Target, a bacterial BrnT family toxin: MNFDWDESKNSINRDKHGVSFEDAQEAFFDPHRLIRADTLHSNTEPRFFCYGMVADRVLTVRFNLHDGSIRIFGAAWWWKGAWEYENR

Starting design, a 64-residue minibinder: QYSKAQLDPAFEKLDSVFEQKAAEGATLEEIIEEMEKAVGSKEVVAKFLRLMEAEPEYQKLAAQ

Here is the predicted structure of the unmutated complex.
């Protein structure tokens, strides 16, 4: 499983949401993770959410697929991710 | 008492209220009042707020 991202977006995400994309990768290794399509933002290319456990909390990771890699472009402790993960 | 099917749309509505009122500069107290009016239930709002406790945007408002 290969990951990439824009480092400037990673820096902004750390400042805004208190989580790095390095740490967000961990959500993808949760065997109970959920993958959901982002139907509101998939107008030109498919975008997805990964809801997975990181540091004993459910993290929402925003990603797309690029050349066989998972490209992360956002990560946050979002209420809906926790809600969906816990009530699936 | 509340099913996931009942809570899903209520929570989406409360999230919209939070985003709109926070962008307008409302206090957390004002946002909670609007949430309670929007869904007619203090219990449902309380359930939503427990989910929001982990979000930095909520934490900023709660610290004011």
């Amino acid at each position: 499983m290969n990951f990439d991202w824009d480092e400037s977006k990673n820096s902004i995400n750390r400042d805004k949401h208190g989580v790095s994309f390095e740490d967000a990768q961990e959500a993808f290794f949760d065997p109970h993770r959920l993958i959901r399509a982002d139907t509101l933002h998939s107008n030109t290319e498919p975008r997805f959410f990964c809801y997975g456990m990181v540091a004993d909390r459910v993290l929402t990771v925003r990603f797309n697929l690029h050349d066989g890699s998972i490209r992360i472009f956002g990560a946050a402790w979002w209420w809906k991710g926790a809600w969906e993960y816990e009530n699936r | 008492q509340y099913s996931k099917a009942q809570l899903d749309p209520a929570f989406e509505k409360l999230d919209s209220v939070f985003e709109q009122k926070a962008a307008e500069g409302a206090t957390l107290e004002e946002i909670i009042e609007e949430m309670e009016k929007a869904v007619g239930s203090k219990e449902v709002v309380a359930k939503f707020l427990r989910l929001m406790e982990a979000e930095p945007e909520y934490q900023k408002l709660a610290a004011q």

The target site combines helical residues, including W79, K80, A82, W83 and E86, with loop residues W77, W78 and N87 and strand residue R57. All structures and outcomes here are computed, not measured. Each step makes replacements in the binder and is compared with the running best; only improvements carry forward.

## Step 1

In helix 3, the binder's M52 rests against target W79. What does M to K at position 52 do?

Prediction: Computed binding goes up, and K52 is kept. It only grazes W79, while binder L51 gains contact with target A82. Lysine may suit a partly exposed position.

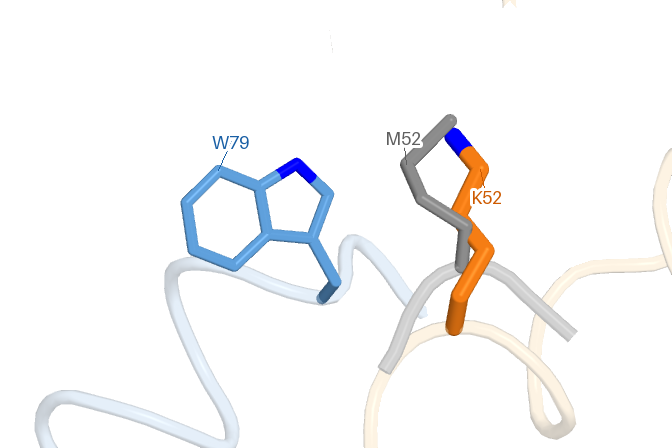
Position 52, M to K, beside W79, with the old side chain gray, the new orange and target residues blue. The close-ups each come from a single predicted structure, whose polar contacts are dashed; the discussion ignores those that don't recur across predictions.

## Step 2

Binder K4 contacts target W83, E84 and N87, D8 hydrogen-bonds to W83, and F48 touches W79. What follows K to R at position 4, D to T at 8 and F to L at 48?

Prediction: A large predicted loss, with no reliable placement of the binder. The cause cannot be isolated.

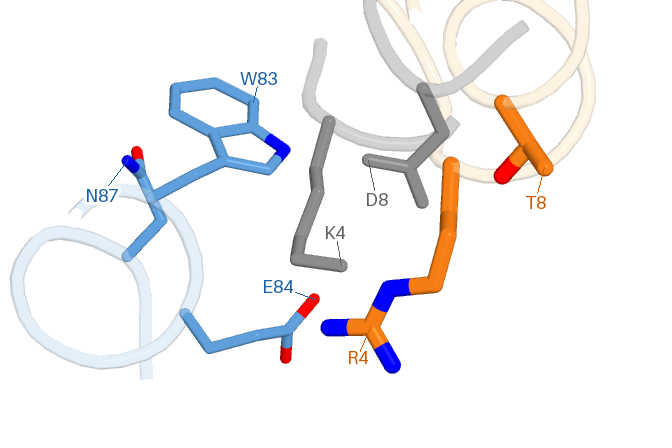
R4 and T8 overlaid on the earlier pose, near target W83, E84 and N87.

## Step 3

Binder L7 touches target W83, and L51 touches W79, A82 and W83. What about L to W at position 7, L to F at 51 and K to R at 4?

Prediction: Computed binding is essentially unchanged. W7 retains W83, F51 also reaches E86, and R4 hydrogen-bonds to N87's backbone. Larger side chains seem to fit without helping.

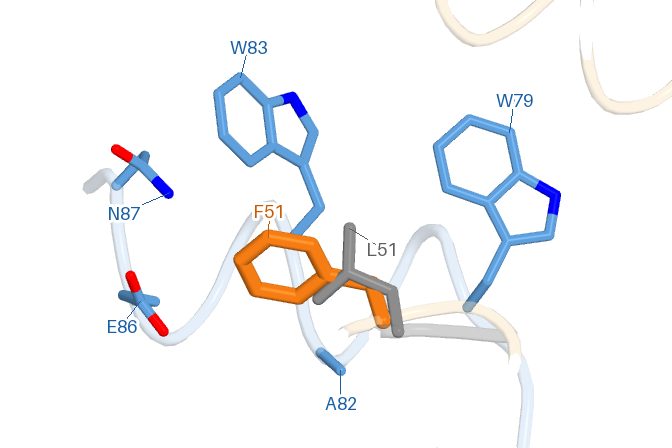
L to F at position 51, among target W79, A82, W83, E86 and N87.

## Step 4

Binder D15 hydrogen-bonds to target W79; P9 and I32 have no lasting target contact. How do P to V at position 9, D to S at 15 and I to T at 32 fare?

Prediction: The design ranks better, and all three carry forward. S15 preserves the hydrogen bond. Removing proline may steady helix 1, but credit cannot be assigned.

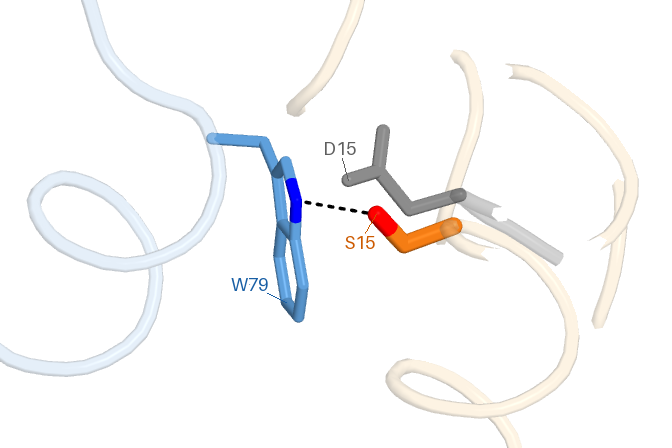
D to S at position 15, beside target W79.

## Step 5

Binder K52 now lies against target W79. What happens with K to V at position 52?

Prediction: Predicted affinity is much lower. V52 still touches W79, but binder E55 loses target W78. Branched valine probably suits this helix less than methionine or lysine.

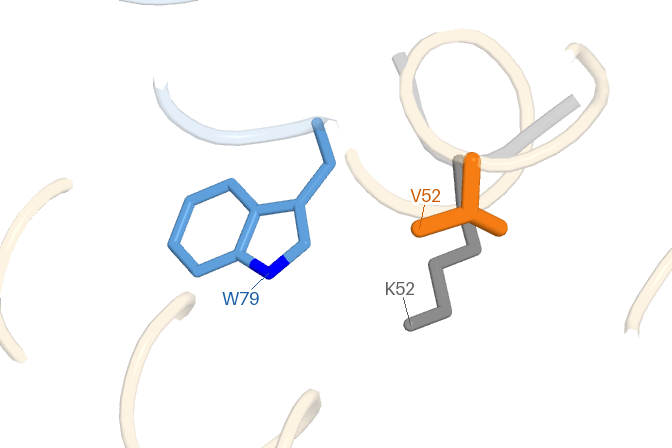
K to V at position 52, beside target W79.

## Step 6

Binder F11 spans target W79 and W83, P56 touches W77, and R50 has no stable partner. What comes of F to W at position 11, R to N at 50 and P to S at 56?

Prediction: The variant badly underperforms in silico, and its placement is uncertain. Tryptophan may crowd the two target rings, or losing proline may loosen helix 4's start.

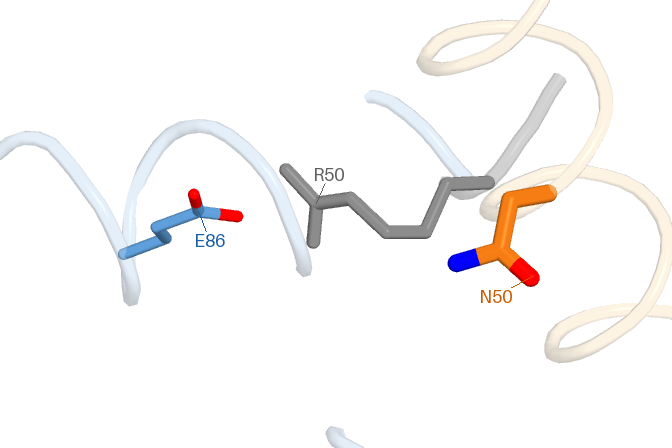
R to N at position 50, overlaid on the earlier pose near target E86.

## Step 7

Binder K4 touches target N87, S15 bonds to W79, and R50 remains unpaired. What about K to R at position 4, S to D at 15 and R to E at 50?

Prediction: The ranking hardly moves. R4 adds a salt bridge to E84, and D15 keeps the W79 hydrogen bond, suggesting either small polar residue serves there.

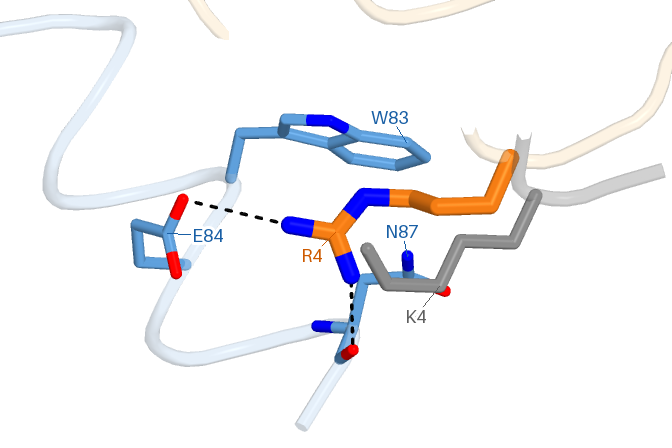
K to R at position 4, near target W83, E84 and N87.

## Step 8

Binder A54's backbone hydrogen-bonds to target R57; A5 and R50 hold no target partner. How do A to E at position 5, R to K at 50 and A to K at 54 compare?

Prediction: Computed binding goes down. K54 merely brushes R57 and W77, so the missing backbone bond may contribute.

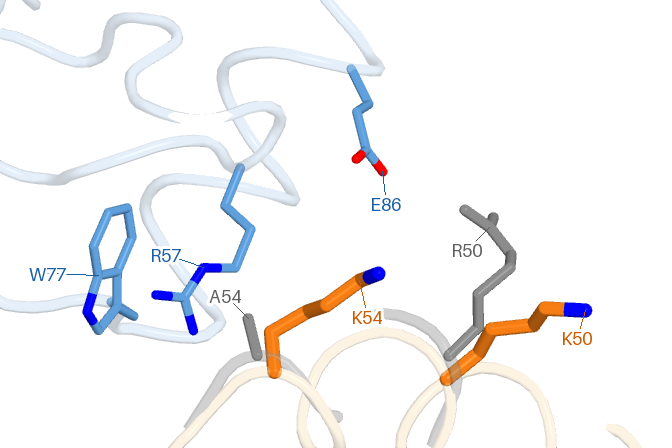
K54 and K50, with target R57, W77 and E86.

## Step 9

Binder L7, F48 and A54 meet target W83, W79 and R57 respectively. What follows L to W at position 7, F to L at 48 and A to Q at 54?

Prediction: It ranks far worse. Q54 adds hydrogen bonds to the target backbone at V58 and W77, but binder D8 loses its bond to W83. Leucine at 48, shared with step 2, is a suspect.

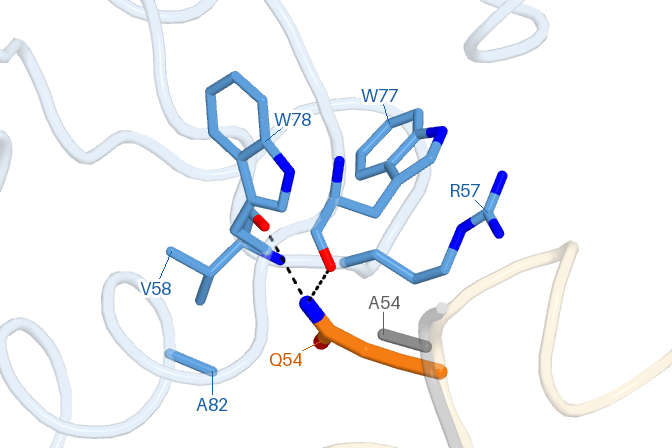
A to Q at position 54, among target R57, V58, W77, W78 and A82.

## Step 10

Binder L49, in helix 3, makes no consistent target contact. Does L to A at position 49 matter?

Prediction: Predicted affinity is lower. Alanine makes none either, so contacts offer no explanation; leucine may support the binder's fold.

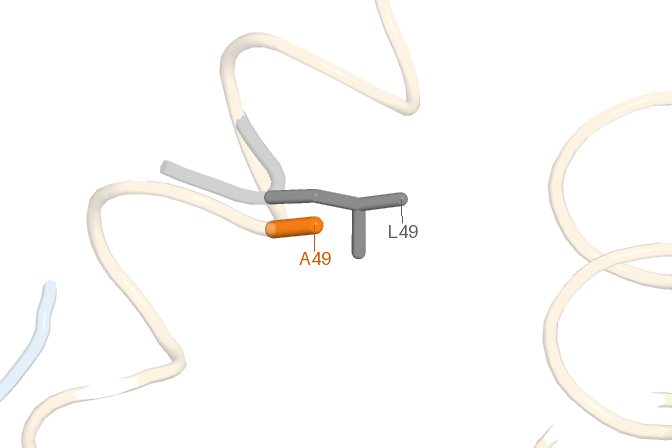
L to A at position 49, with no target residue close enough to draw.

## Step 11

Binder L51 meets target W79, A82 and W83, P56 meets W77, and R50 is unpaired. What about R to K at position 50, L to Q at 51 and P to L at 56?

Prediction: Computed binding drops steeply, leaving no dependable pose. Polar glutamine plausibly mismatches a hydrophobic patch that accommodates leucine or phenylalanine, though the other replacements may contribute.

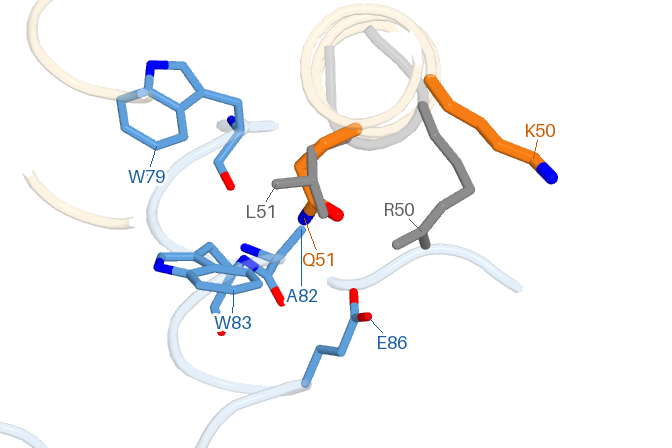
Q51 and K50 overlaid on the earlier pose, near target W79, A82, W83 and E86.

## Step 12

Binder F48 touches target W79, Q59 skims R57, and R50 is unpaired. How do F to H at position 48, R to E at 50 and Q to R at 59 fare?

Prediction: Far worse in silico, with the binder's position unresolved. Since step 7 tolerates E50, suspicion falls on polar histidine against W79 or repulsion between binder R59 and target R57.

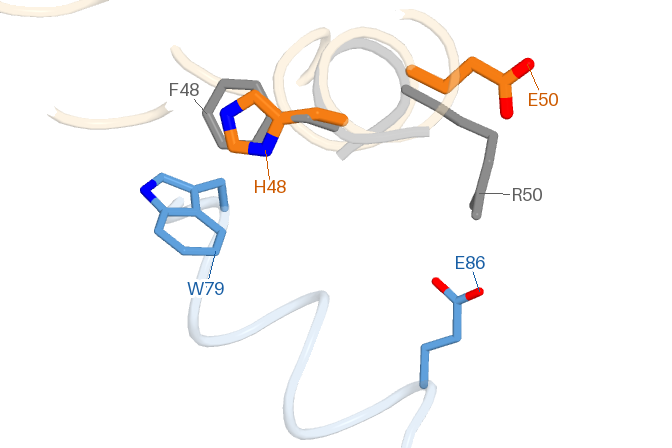
H48 and E50 overlaid on the earlier pose, near target W79 and E86.

## Step 13

Binder E12 touches target W79 and pairs with K80, F48 touches W79, and loop residue E55 lies against W78 and W79, hydrogen-bonding to W79's backbone. What follows E to I at position 12, F to M at 48 and E to N at 55?

Prediction: The predicted loss is large, and no trustworthy complex emerges. Isoleucine cannot form the salt bridge, but any of the three could be responsible.

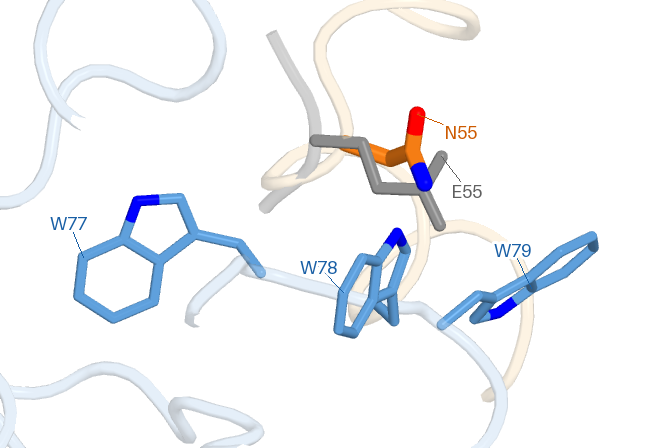
E to N at position 55, near target W77, W78 and W79.

## Step 14

What does E to N at position 55 do alone, where glutamate meets target W78 and W79?

Prediction: This too ranks far worse, without a settled pose. Shorter, neutral asparagine probably cannot reproduce glutamate's bond to the backbone.

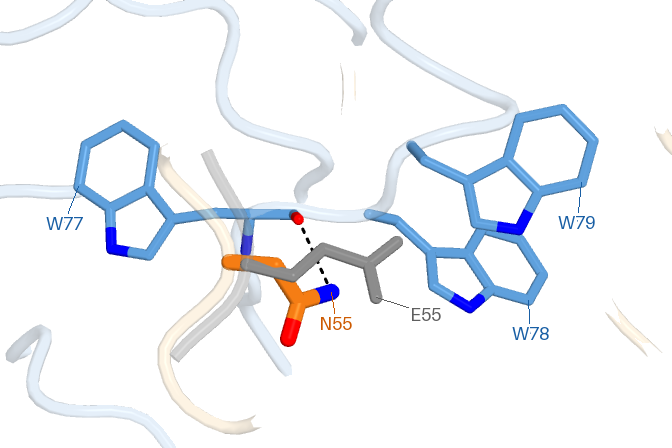
The lone E to N replacement at position 55, near target W77, W78 and W79.

## Step 15

Binder A54 bonds to target R57, Q59 skims it, and R50 is unpaired. What about R to K at position 50, A to K at 54 and Q to K at 59?

Prediction: The variant underperforms in silico. K54 bridges to target E86 but loses the R57 bond, while K59 places positive charge near R57, probably unfavorably.

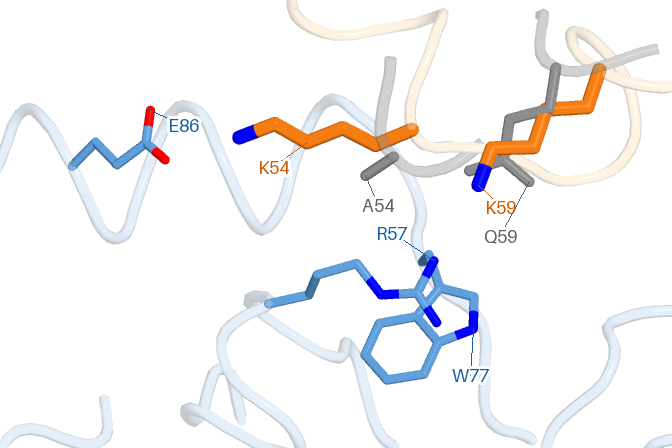
K54 and K59, with target R57, W77 and E86.

## Step 16

Binder D8 hydrogen-bonds to target W83; E29 and E53 have no regular target contact. What comes of D to E at position 8, E to K at 29 and E to S at 53?

Prediction: A predicted gain, and all three join the running best. E8 keeps the bond and also lies against W83. Its extra reach may help, though it is not tested alone.

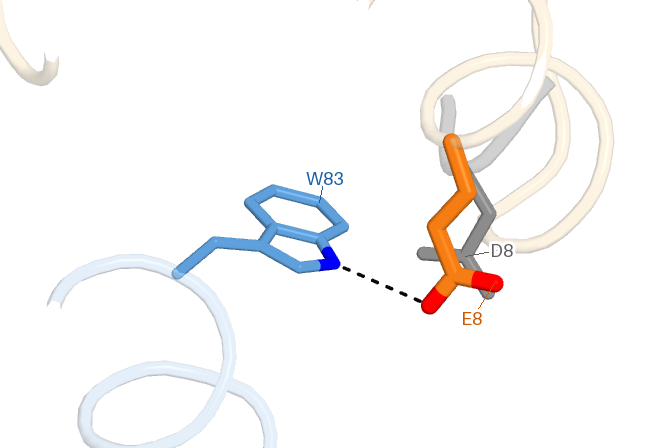
D to E at position 8, beside target W83.

## Step 17

Binder E55 still contacts target W78 and W79. What happens with E to M at position 55?

Prediction: Computed binding falls sharply, and the pose becomes unreliable. Methionine offers length without a carboxylate, suggesting both are needed.

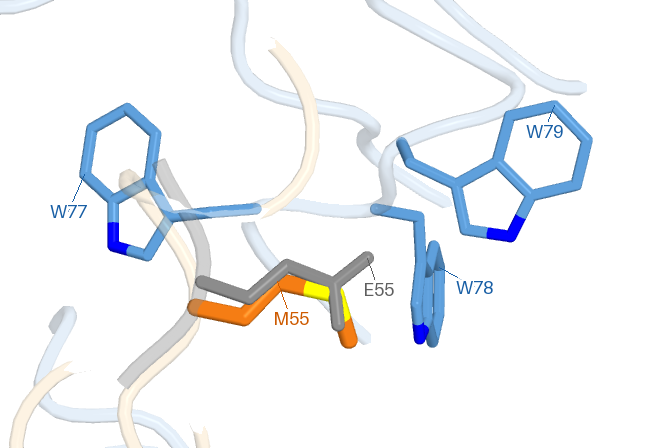
E to M at position 55, near target W77, W78 and W79.

## Step 18

Binder L7 and E8 contact target W83, and A54 contacts R57. How do L to A at position 7, E to D at 8 and A to P at 54 fare?

Prediction: Predicted affinity is far lower, with no credible placement. Alanine may leave W83 less covered, and proline may distort helix 3's end.

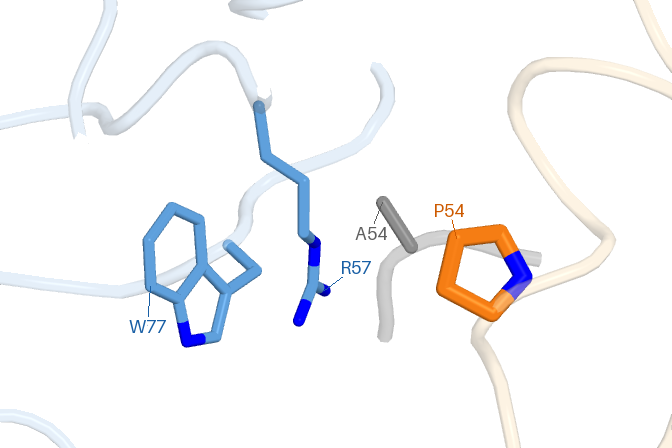
A to P at position 54, near target R57 and W77.

## Step 19

Binder S15 and E55 hydrogen-bond to target W79, and A54 to R57. What follows S to G at position 15, A to K at 54 and E to S at 55?

Prediction: It ranks much worse, and the binding mode is uncertain. Losing E55 could suffice, judging by steps 14 and 17.

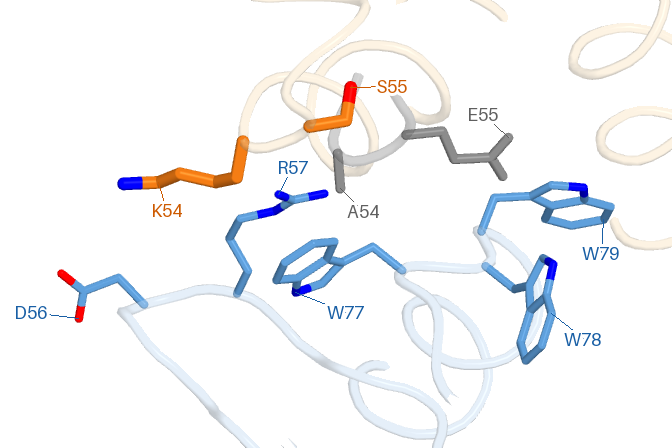
S55 and K54 overlaid on the earlier pose, near target D56, R57, W77, W78 and W79.

## What the target wants

The overall best, from step 16, ranks far better than the start and has a confidently predicted interface: QYSKAQLEVAFEKLSSVFEQKAAEGATLKEITEEMEKAVGSKEVVAKFLRLKSAEPEYQKLAAQ

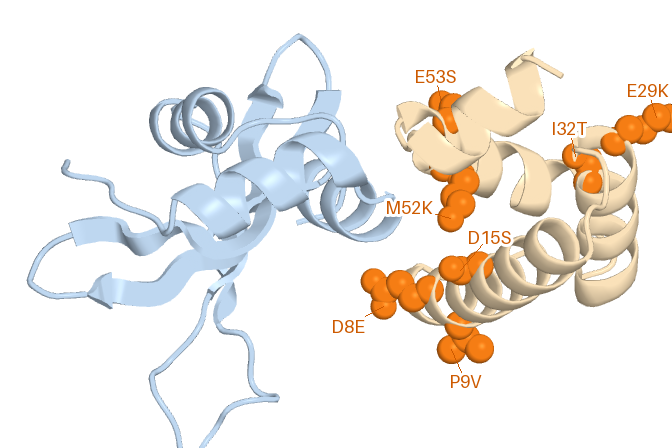
The final complex, target pale blue and binder pale orange, with side chains differing from the start as orange spheres.

The predictions favor hydrophobic cover for target W79 and W83, supplied by binder L7, F11, F48 and L51. Around it sit hydrogen bonds: glutamate at 8 to W83, serine or aspartate at 15 to W79, and A54's backbone to R57. Binder E12 and R50 form salt bridges with target K80 and E86, though position 50 appears tolerant.

Single replacements give the clearest guidance: keep glutamate at 55 for W79's backbone, lysine at 52 and leucine at 49, and avoid valine at 52. The predictions also disfavor replacing F48 or A54, or making position 51 polar, although those changes are only tested in combination.